# Fitting a nanobody to the loops of a DUF2911 domain

A surface built mostly from loops poses an awkward chemical problem. Exposed hydrophobic side chains lie among charges and backbone groups, so a binder must cover the former without leaving the latter deprived of both water and a partner. The target here, a DUF2911 domain-containing protein from the Bacteroidota/Chlorobiota group, presents such a site to a nanobody. All structures and outcomes are computed rather than measured, each effect coming from a comparison of predicted interfaces.

Target sequence: MAGGHDGAEHAMHQNMPPMRANDSARPSPNAGVMQTIGTTTVMVHYSRPSAKGRTIFASSDDALVPLGKVWRTGANEATAVSFSGDVMIGGETLPAGTYGLFTIPGESEWTIIFNNVAEQWGSMGYDEAEDALRVMAAPISGGPAQEQFEISFENVTAEGGVMVLAWDDVRVPVSISVAG

Starting nanobody: QVQLVESGGGLVQAGGSLRLSCAASGRTLKNYVFGWFRQAPGKEREIVGAIDLAFDDTYYADSVRGRVTISRDYAQNTVYLQMNSLKPEDTAVYYCAALRHFYGYGGNWLKAADYWGQGTQVTVSS

Predicted complex (target, then binder):
């Protein structure tokens, strides 16, 4: 299984994001979500920060996640996502693999970044030269405030689904489709 | 207008413990990462661990994981590095730094630092 050409290809079908440290209770707890879309497995590992009455998304540098600045899309290690097969994100192709998931929040558009370096703490190690894909997503604002950041999947069919990033009163839907 | 001052260094026997303090003065540094770094003689400065004040999460380098704890005191604007089970290889000058957490630096923690302390010596005798 390991090492040979078959081993490398079979390991790709078992793609998992890096395991997160679990040697103590984290203030932003580790979380994961798995969703199959058709025969493609999408696996996300992240950590869930809490709002705690703070300003989350705003243009001030005092915001937790300033608009226009890169964010690890969670807490602790950067969010990591793996795809067991090739996918289309927002109409753009992304090969099977494991990626760091970063975002740049904006008022009318968010940049959704899939970066080739899947394992890194925070966004300080982020290197734009390692981006595999950038797509735009339109945020939906003004809904009920959500205390903890959450990544979930909605409208899942055999052909696609929507990965939703949600925190505070903002939801960011990211369309994912799989080849038929 | 921000000063970082480390204290708490000294001479300790192997297996002992020390707590380092990093006191910040001047304006409050919201949403910064406070990093603890060390530089042994003849070596480059390396990260020991960090606390992200925005999310209250911590990172520890593999060489010290399980032996150190970073904590903070918001009332006194101070970050602590508790070091236990010290080894001679922990001998170094220890620095604290305040880093912007939302900029990418290609993994170069040193380039992320806006402010540095002057350092405190830790010597671990065998």
């Amino acid at each position: 299984m390991a090492g040979g050409h078959d081993g490398a290809e079979h390991a790709m079908h078992q793609n998992m994001p890096p395991m997160r440290a679990n040697d103590s209770a984290r203030p932003s707890p580790n979380a994961g979500v798995m969703q199959t879309i058709g025969t493609t497995t999408v696996m996300v590992h992240y950590s869930r920060p809490s709002a705690k009455g703070r300003t989350i998304f705003a243009s001030s540098d005092d915001a937790l996640v300033p608009l226009g600045k890169v964010w690890r899309t969670g807490a602790n290690e950067a969010t990591a996502v793996s795809f067991s097969g090739d996918v289309m994100i927002g109409g753009e192709t992304l090969p099977a693999g494991t990626y760091g998931l970063f975002t740049i929040p904006g008022e009318s558009e968010w940049t959704i970044i899939f970066n080739n370096v899947a394992e890194q703490w925070g966004s300080m190690g982020y290197d734009e030269a390692e981006d595999a894909l950038r797509v735009m997503a339109a945020p939906i604002s003004g809904g009920p405030a959500q205390e903890q950041f959450e990544i979930s999947f909605e409208n899942v069919t055999a052909e696609g689904g929507v990965m939703v990033l949600a925190w505070d009163d903002v939801r960011v839907p990211v369309s994912i489709s799989v080849a038929g | 207008q921000v000063q970082l001052v480390e204290s708490g260094g000294g001479l300790v026997q192997a297996g002992g413990s020390l707590r380092l303090s990093c006191a910040a003065s001047g304006r409050t540094l919201k949403n910064y990462v406070f990093g603890w770094f060390r530089q042994a003689p003849g070596k480059e400065r390396e990260i020991v661990g960090a606390i992200d004040l925005a999310f209250d999460d911590t990172y520890y380098a593999d060489s010290v994981r399980g032996r150190v704890t970073i904590s903070r005191d918001y009332a006194q604007n101070t970050v602590y590095l508790q070091m236990n089970s010290l080894k001679p290889e922990d001998t170094a000058v220890y620095y604290c730094a305040a880093l912007r957490h939302f900029y990418g630096y290609g993994g170069n923690w040193l380039k992320a630092a806006d402010y540095w302390g002057q350092g405190t010596q830790v010597t671990v005798s065998s």

Residues are numbered sequentially along each chain, not by an antibody scheme. Each round makes replacements in the template, the best design up to that point.

At the outset, the nanobody's second binding loop, CDR2, sets Asp52 and Asp57 against target Arg72 and places Phe55 in a patch including target Pro49 and Leu64. Binder Val33 in CDR1 and Trp109 in CDR3 rest on target Trp121 and Met124.

## The Met124 surface and the edge of CDR2

Leu99Tyr + Phe102Ala, compared with the starting template, produces tighter predicted binding. Binder Tyr99 lies against target Met124 as the leucine did. Phe102 only grazed target Ser123, whereas Ala102 makes a backbone hydrogen bond to it and packs against Met124. Removing the ring may let the loop settle closer, although the replacements are not tested separately. Both enter the template.

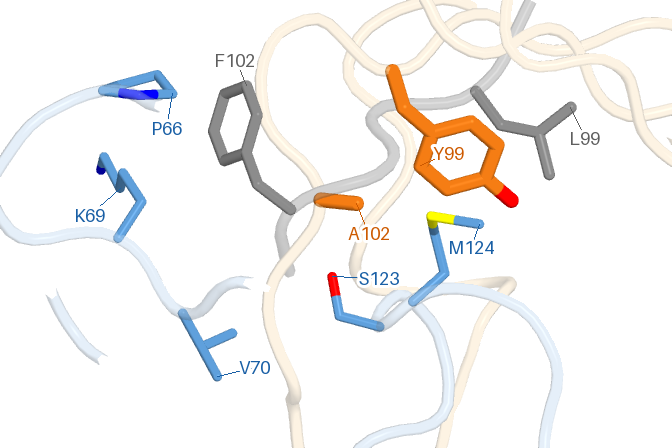
Leu99Tyr + Phe102Ala near target Val70, Ser123 and Met124, with old side chains gray, new ones orange and target residues blue. In every panel, a dashed line is a polar contact in that particular model; the discussion ignores those that don't recur across predictions.

Set against the template, the Asp56Trp + Gly104Ile variant is inferior in modelled binding. Binder Trp56 merely inherits the aspartate's contact with target Pro27. Ile104 gives up the glycine's light contacts around target Ser123 and Tyr126, and binder Ala102 leaves Met124, so a branched side chain may fit this part of CDR3 poorly.

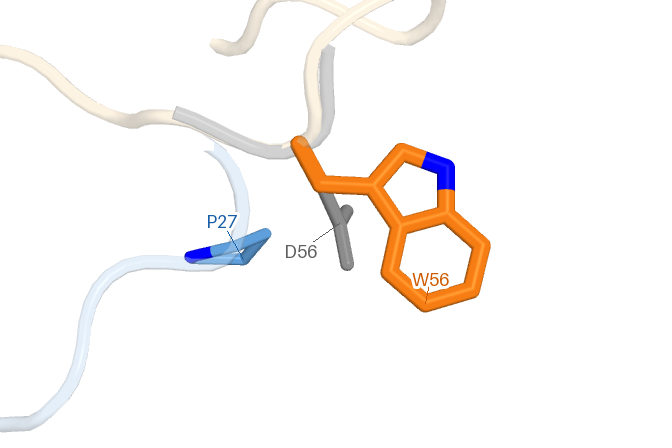
Asp56Trp beside target Pro27.

Asp57Glu + Tyr59Leu is expected to weaken binding. Binder Asp57 pairs with target Arg72 and hydrogen-bonds to the backbone of Asn76; the longer glutamate pairs with target Arg26 instead. Leu59 still meets target Trp121, but the nanobody shifts, and its Val33 and Asp52 lose their packing there. Preserving charge and hydrophobicity apparently does not preserve the fit.

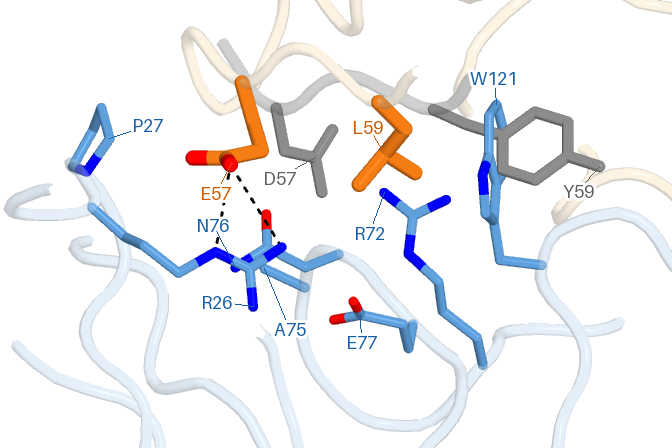
Asp57Glu + Tyr59Leu among target Arg26, Arg72, Asn76 and Trp121.

## CDR3 beside Tyr126

With Tyr105Ser, predicted affinity improves over the template. The binder's tyrosine only brushes target Tyr126, and the serine is just as lightly engaged with Tyr126 and Glu128. The contacts do not explain the gain, though a large ring with little to do may hinder the loop. Ser105 is carried forward.

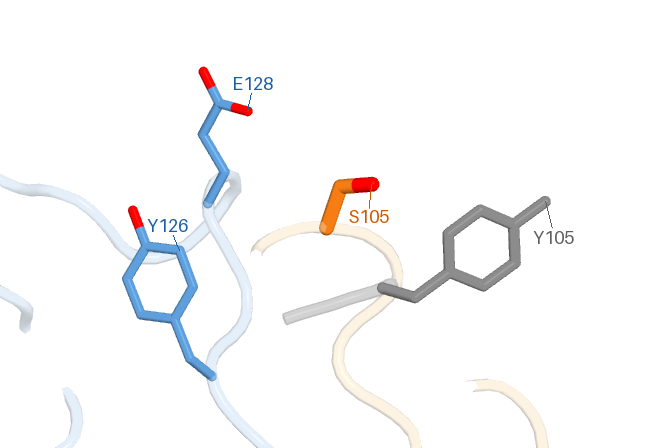
Tyr105Ser near target Tyr126 and Glu128.

For Gly107Lys, the prediction is reduced binding. The binder's glycine makes a main-chain hydrogen bond with target Tyr126, which the lysine exchanges for a glancing contact with Gly125. Glycine tolerates backbone angles that strain other residues, and this bond may depend on them.

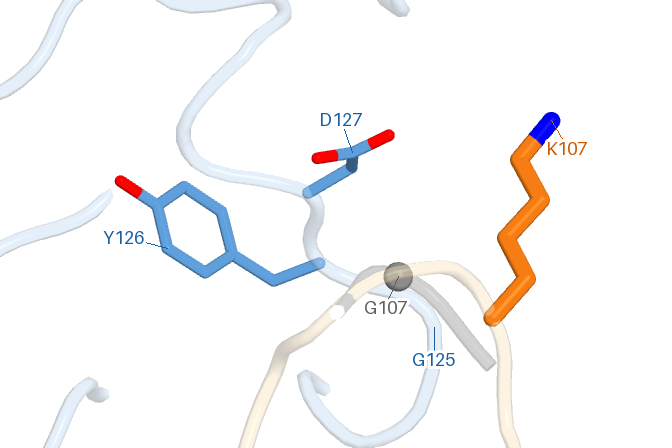
Gly107Lys near target Gly125, Tyr126 and Asp127.

## CDR2 around Arg72

Asp52Val + Thr58Gly yields far looser computed binding than the template. Binder Val52 still packs against target Trp121 but cannot reproduce the aspartate's salt bridge to Arg72. Gly58 meanwhile loses the threonine's backbone hydrogen bond to Trp121. Either loss could be costly, since polar groups shielded from water need partners.

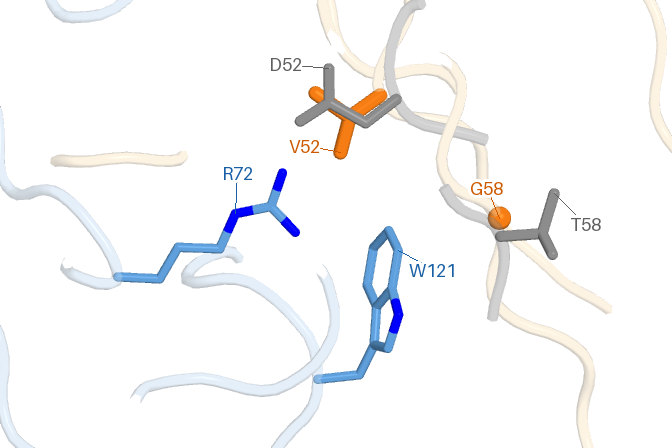
Asp52Val + Thr58Gly beside target Arg72 and Trp121.

The Asp57Leu + Tyr103Glu variant is predicted to bind far less well than the template. Binder Leu57 keeps the packing against target Asn76 and Trp121 but forfeits the aspartate's salt bridge and hydrogen bond. Glu103 abandons the tyrosine's contact with target Lys69 and engages Arg72 and Ser123, while the nanobody changes position. Supplying the arginine with a carboxylate from another loop does not rescue this design.

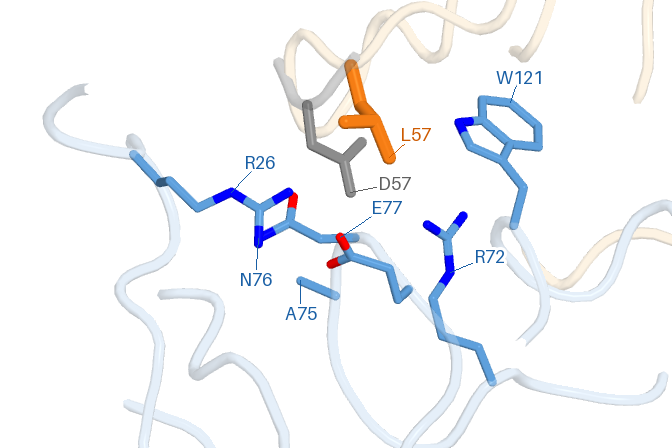
Asp57Leu among target Arg26, Arg72, Asn76 and Trp121.

## The hydrophobic contacts and the adjoining turn

Phe55Trp + Tyr99Ile is expected to weaken binding greatly. Binder Trp55 keeps the phenylalanine's partners and also reaches target Val65 and Trp71, while Ile99 remains on Met124. Elsewhere, binder Arg100 and His101 lose their hold on target Asp61 and Pro66. The larger ring or the branched isoleucine may displace CDR3, so broader local contact need not mean a better interface.

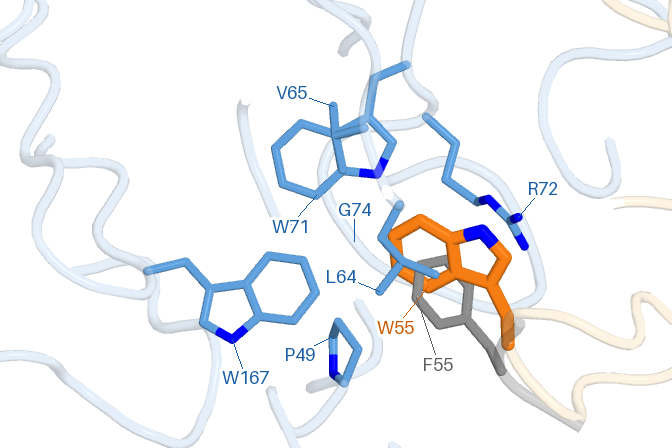
Phe55Trp among target Pro49, Leu64, Val65, Trp71, Arg72 and Trp167.

Under Gly106Ser + Gly107Lys, modelled affinity falls below that of the template. Binder Ser106 gains faint contacts along target Gly125 to Asp127, where the glycine had no stable ones. Lys107 again lacks the main-chain bond to target Tyr126, and the serine does not compensate.

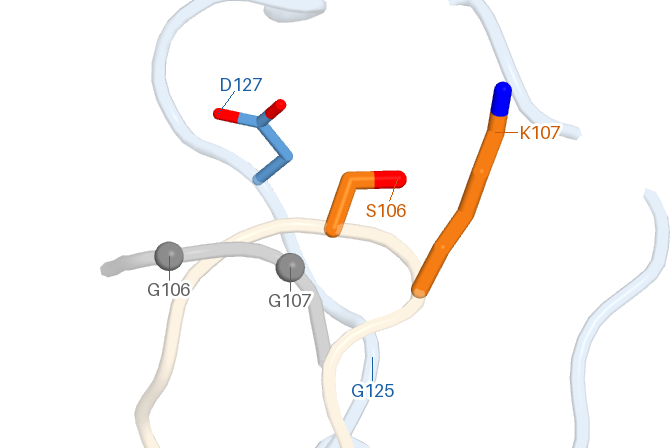
Gly106Ser + Gly107Lys near target Gly125 and Asp127, with the old binder superimposed on the new pose.

The prediction for Tyr99Gly + Trp109Phe is a reduction in binding. Binder Tyr99 covers target Met124, and Trp109 covers both Met124 and Trp121; neither smaller residue holds a lasting contact. Binder Val33 and Ala102 also leave Met124, suggesting that these side chains support one another as a cluster.

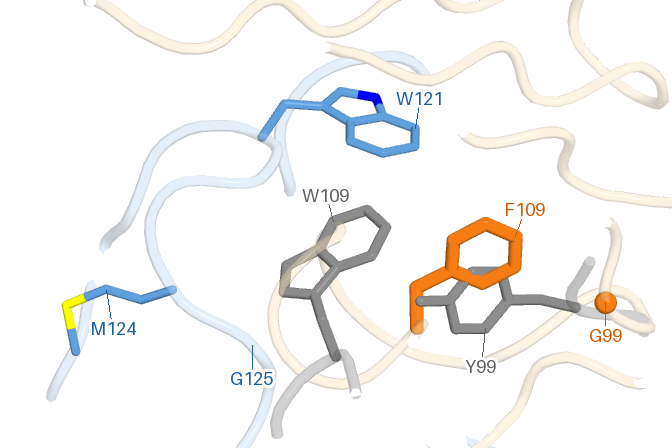
Tyr99Gly + Trp109Phe near target Trp121, Met124 and Gly125.

Tyr99Trp produces looser predicted binding than the template. Both binder rings pack against target Met124, so the contacts offer no explanation. The indole may simply be too bulky for the cluster.

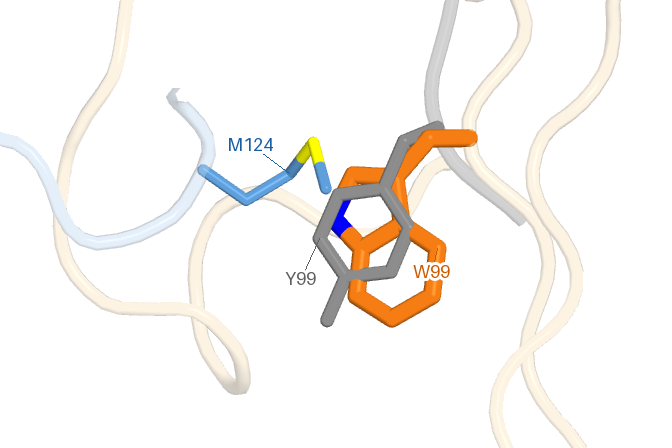
Tyr99Trp beside target Met124.

Measured against the template in the model, the Tyr99Leu + Gly104Ser variant has superior predicted binding. The restored binder Leu99 stays on target Met124, and Ser104 packs against Tyr126, which the glycine only skimmed. Binder Ser105 gains a hydrogen bond to the Met124 backbone. In CDR2, Asp57 trades target Arg72 and the Asn76 backbone for a salt bridge to Arg26 and a hydrogen bond to Trp121. A small side chain at 104 may seat the loop more closely, but the reversion at 99 could contribute too. Both pass into the template.

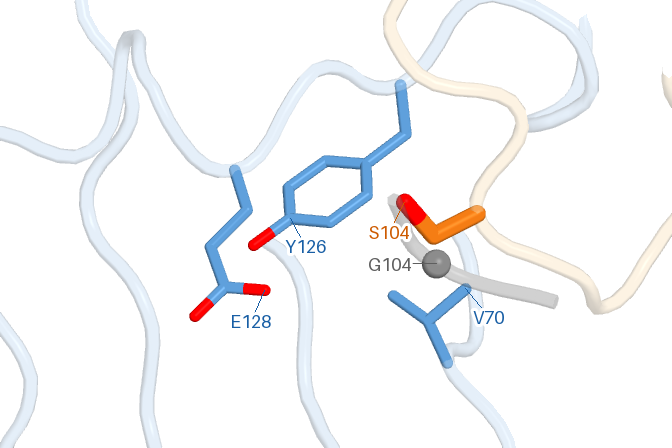
Gly104Ser near target Val70, Tyr126 and Glu128.

## Around Trp121 and the neighbouring loops

Ala50Gly + Asp57Glu is expected to weaken binding sharply. Without its methyl group, binder position 50 scarcely reaches target Trp121. Glu57 leaves target Arg26 and Trp121 for Arg72 and the Asn76 backbone, and binder Ser105 and Gly106 lose their hydrogen bonds. Glutamate has now paired with each arginine in designs that fare worse, so its length may be unsuitable, though it is never tested alone.

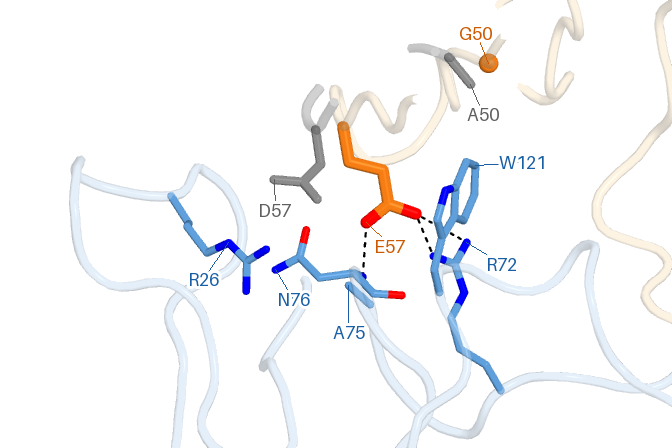
Ala50Gly + Asp57Glu among target Arg26, Arg72, Asn76 and Trp121.

With Ser105Arg, computed affinity is diminished relative to the template. The binder's serine bonds to the backbone of target Met124, whereas the arginine only approaches Glu128, forming no salt bridge. Binder Ser104 and Gly106 also disengage from target Tyr126. Taken with the earlier tyrosine, this suggests that position 105 suits a small residue.

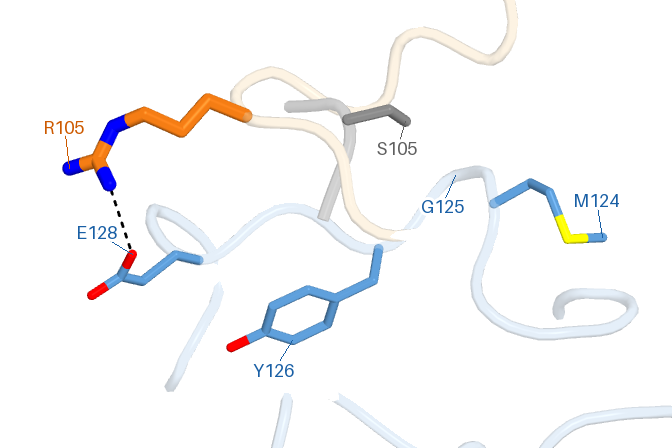
Ser105Arg near target Met124, Tyr126 and Glu128.

For Phe55Leu + Tyr59Phe, the model predicts much reduced binding. Binder Leu55 retains target Pro49 but loses the ring's contacts with Leu64, Arg72 and Ala75. Phe59 still rests on target Trp121, yet the nanobody moves and its Asp57 loses Arg26 and Trp121. An underfilled patch at 55 is a plausible cause, although the missing hydroxyl at 59 may also matter.

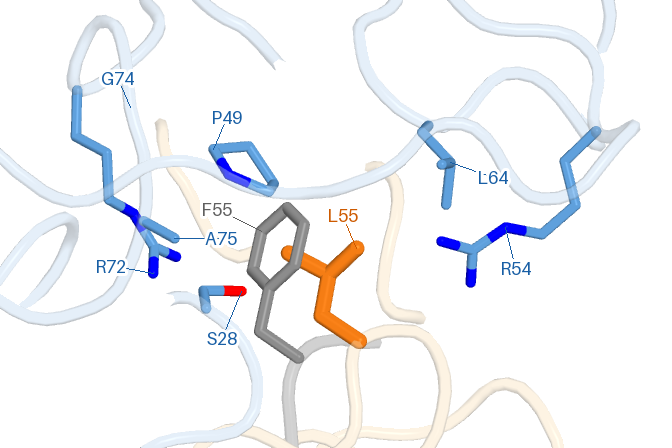
Phe55Leu among target Pro49, Leu64, Arg72 and Ala75.

Ile51Tyr gives predicted binding roughly equivalent to the template's and is not adopted. The binder's isoleucine is only marginally near target Trp121, and the tyrosine makes no persistent contact, so this side chain probably contributes little. A new salt bridge from binder Arg100 to target Asp61 brings no evident benefit.

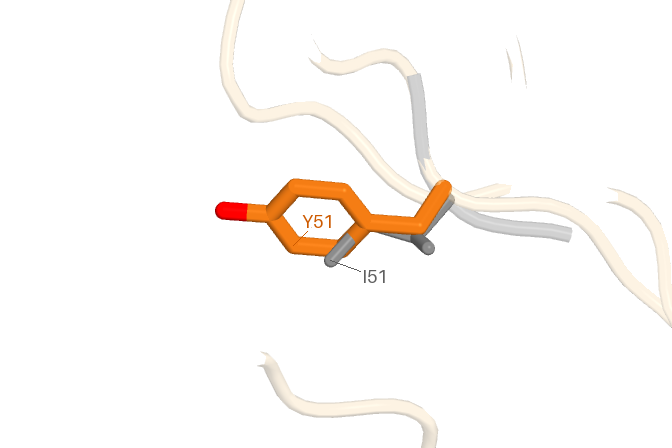
Ile51Tyr, with no target residue close enough to be drawn.

Set against the template, the Trp109Leu variant is far inferior in modelled binding. The binder's indole spans target Trp121 and Met124, while leucine holds neither. The nanobody shifts, and even its Lys30 and Asp57 lose contacts. As a lone replacement, this points to Trp109 as an anchor for the whole arrangement.

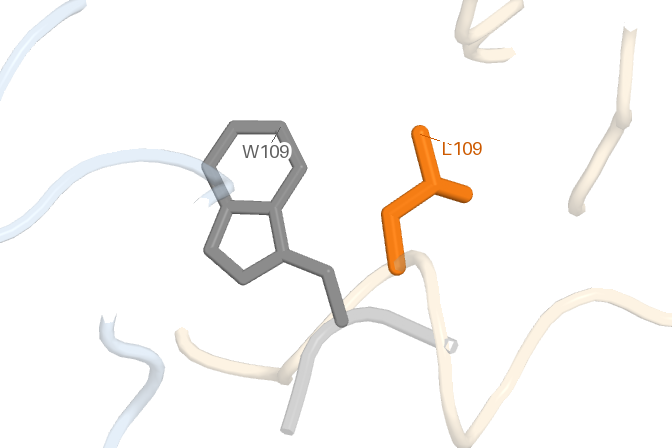
Trp109Leu, with the old binder superimposed on the new pose and no target residue close enough to be drawn.

## What the target asks of a binder

The best design carries Phe102Ala + Gly104Ser + Tyr105Ser, with position 99 back at leucine. It is predicted to bind far better than the starting nanobody, through a confidently modelled interface.

Final nanobody: QVQLVESGGGLVQAGGSLRLSCAASGRTLKNYVFGWFRQAPGKEREIVGAIDLAFDDTYYADSVRGRVTISRDYAQNTVYLQMNSLKPEDTAVYYCAALRHAYSSGGNWLKAADYWGQGTQVTVSS

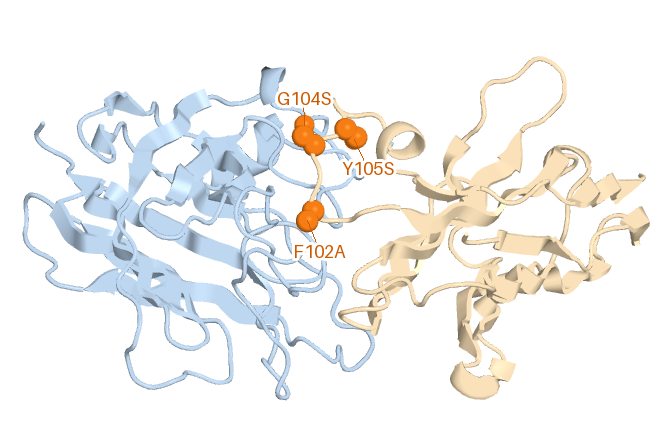
The final complex, with the target pale blue, the binder pale orange and side chains that differ from the start as orange spheres.

The predictions favor a hydrophobic cover over target Trp121 and Met124, built on binder Trp109 with Val33, Ala50, Tyr59 and a leucine or tyrosine at 99. In CDR2 they favor aspartates at 52 and 57, facing target Arg72 and Arg26, and phenylalanine at 55 against Pro49 and Leu64. These CDR2 preferences rest on paired replacements and are correspondingly less certain.

Along target Ser123 to Tyr126, the favored CDR3 is made of small residues, Ala102, Ser104, Ser105 and glycines at 106 and 107, which seem to allow close hydrogen bonding to the target's backbone. The predictions argue against putting long or bulky side chains at these positions, shrinking Trp109, enlarging position 99 to tryptophan, or altering the length or charge of the two aspartates.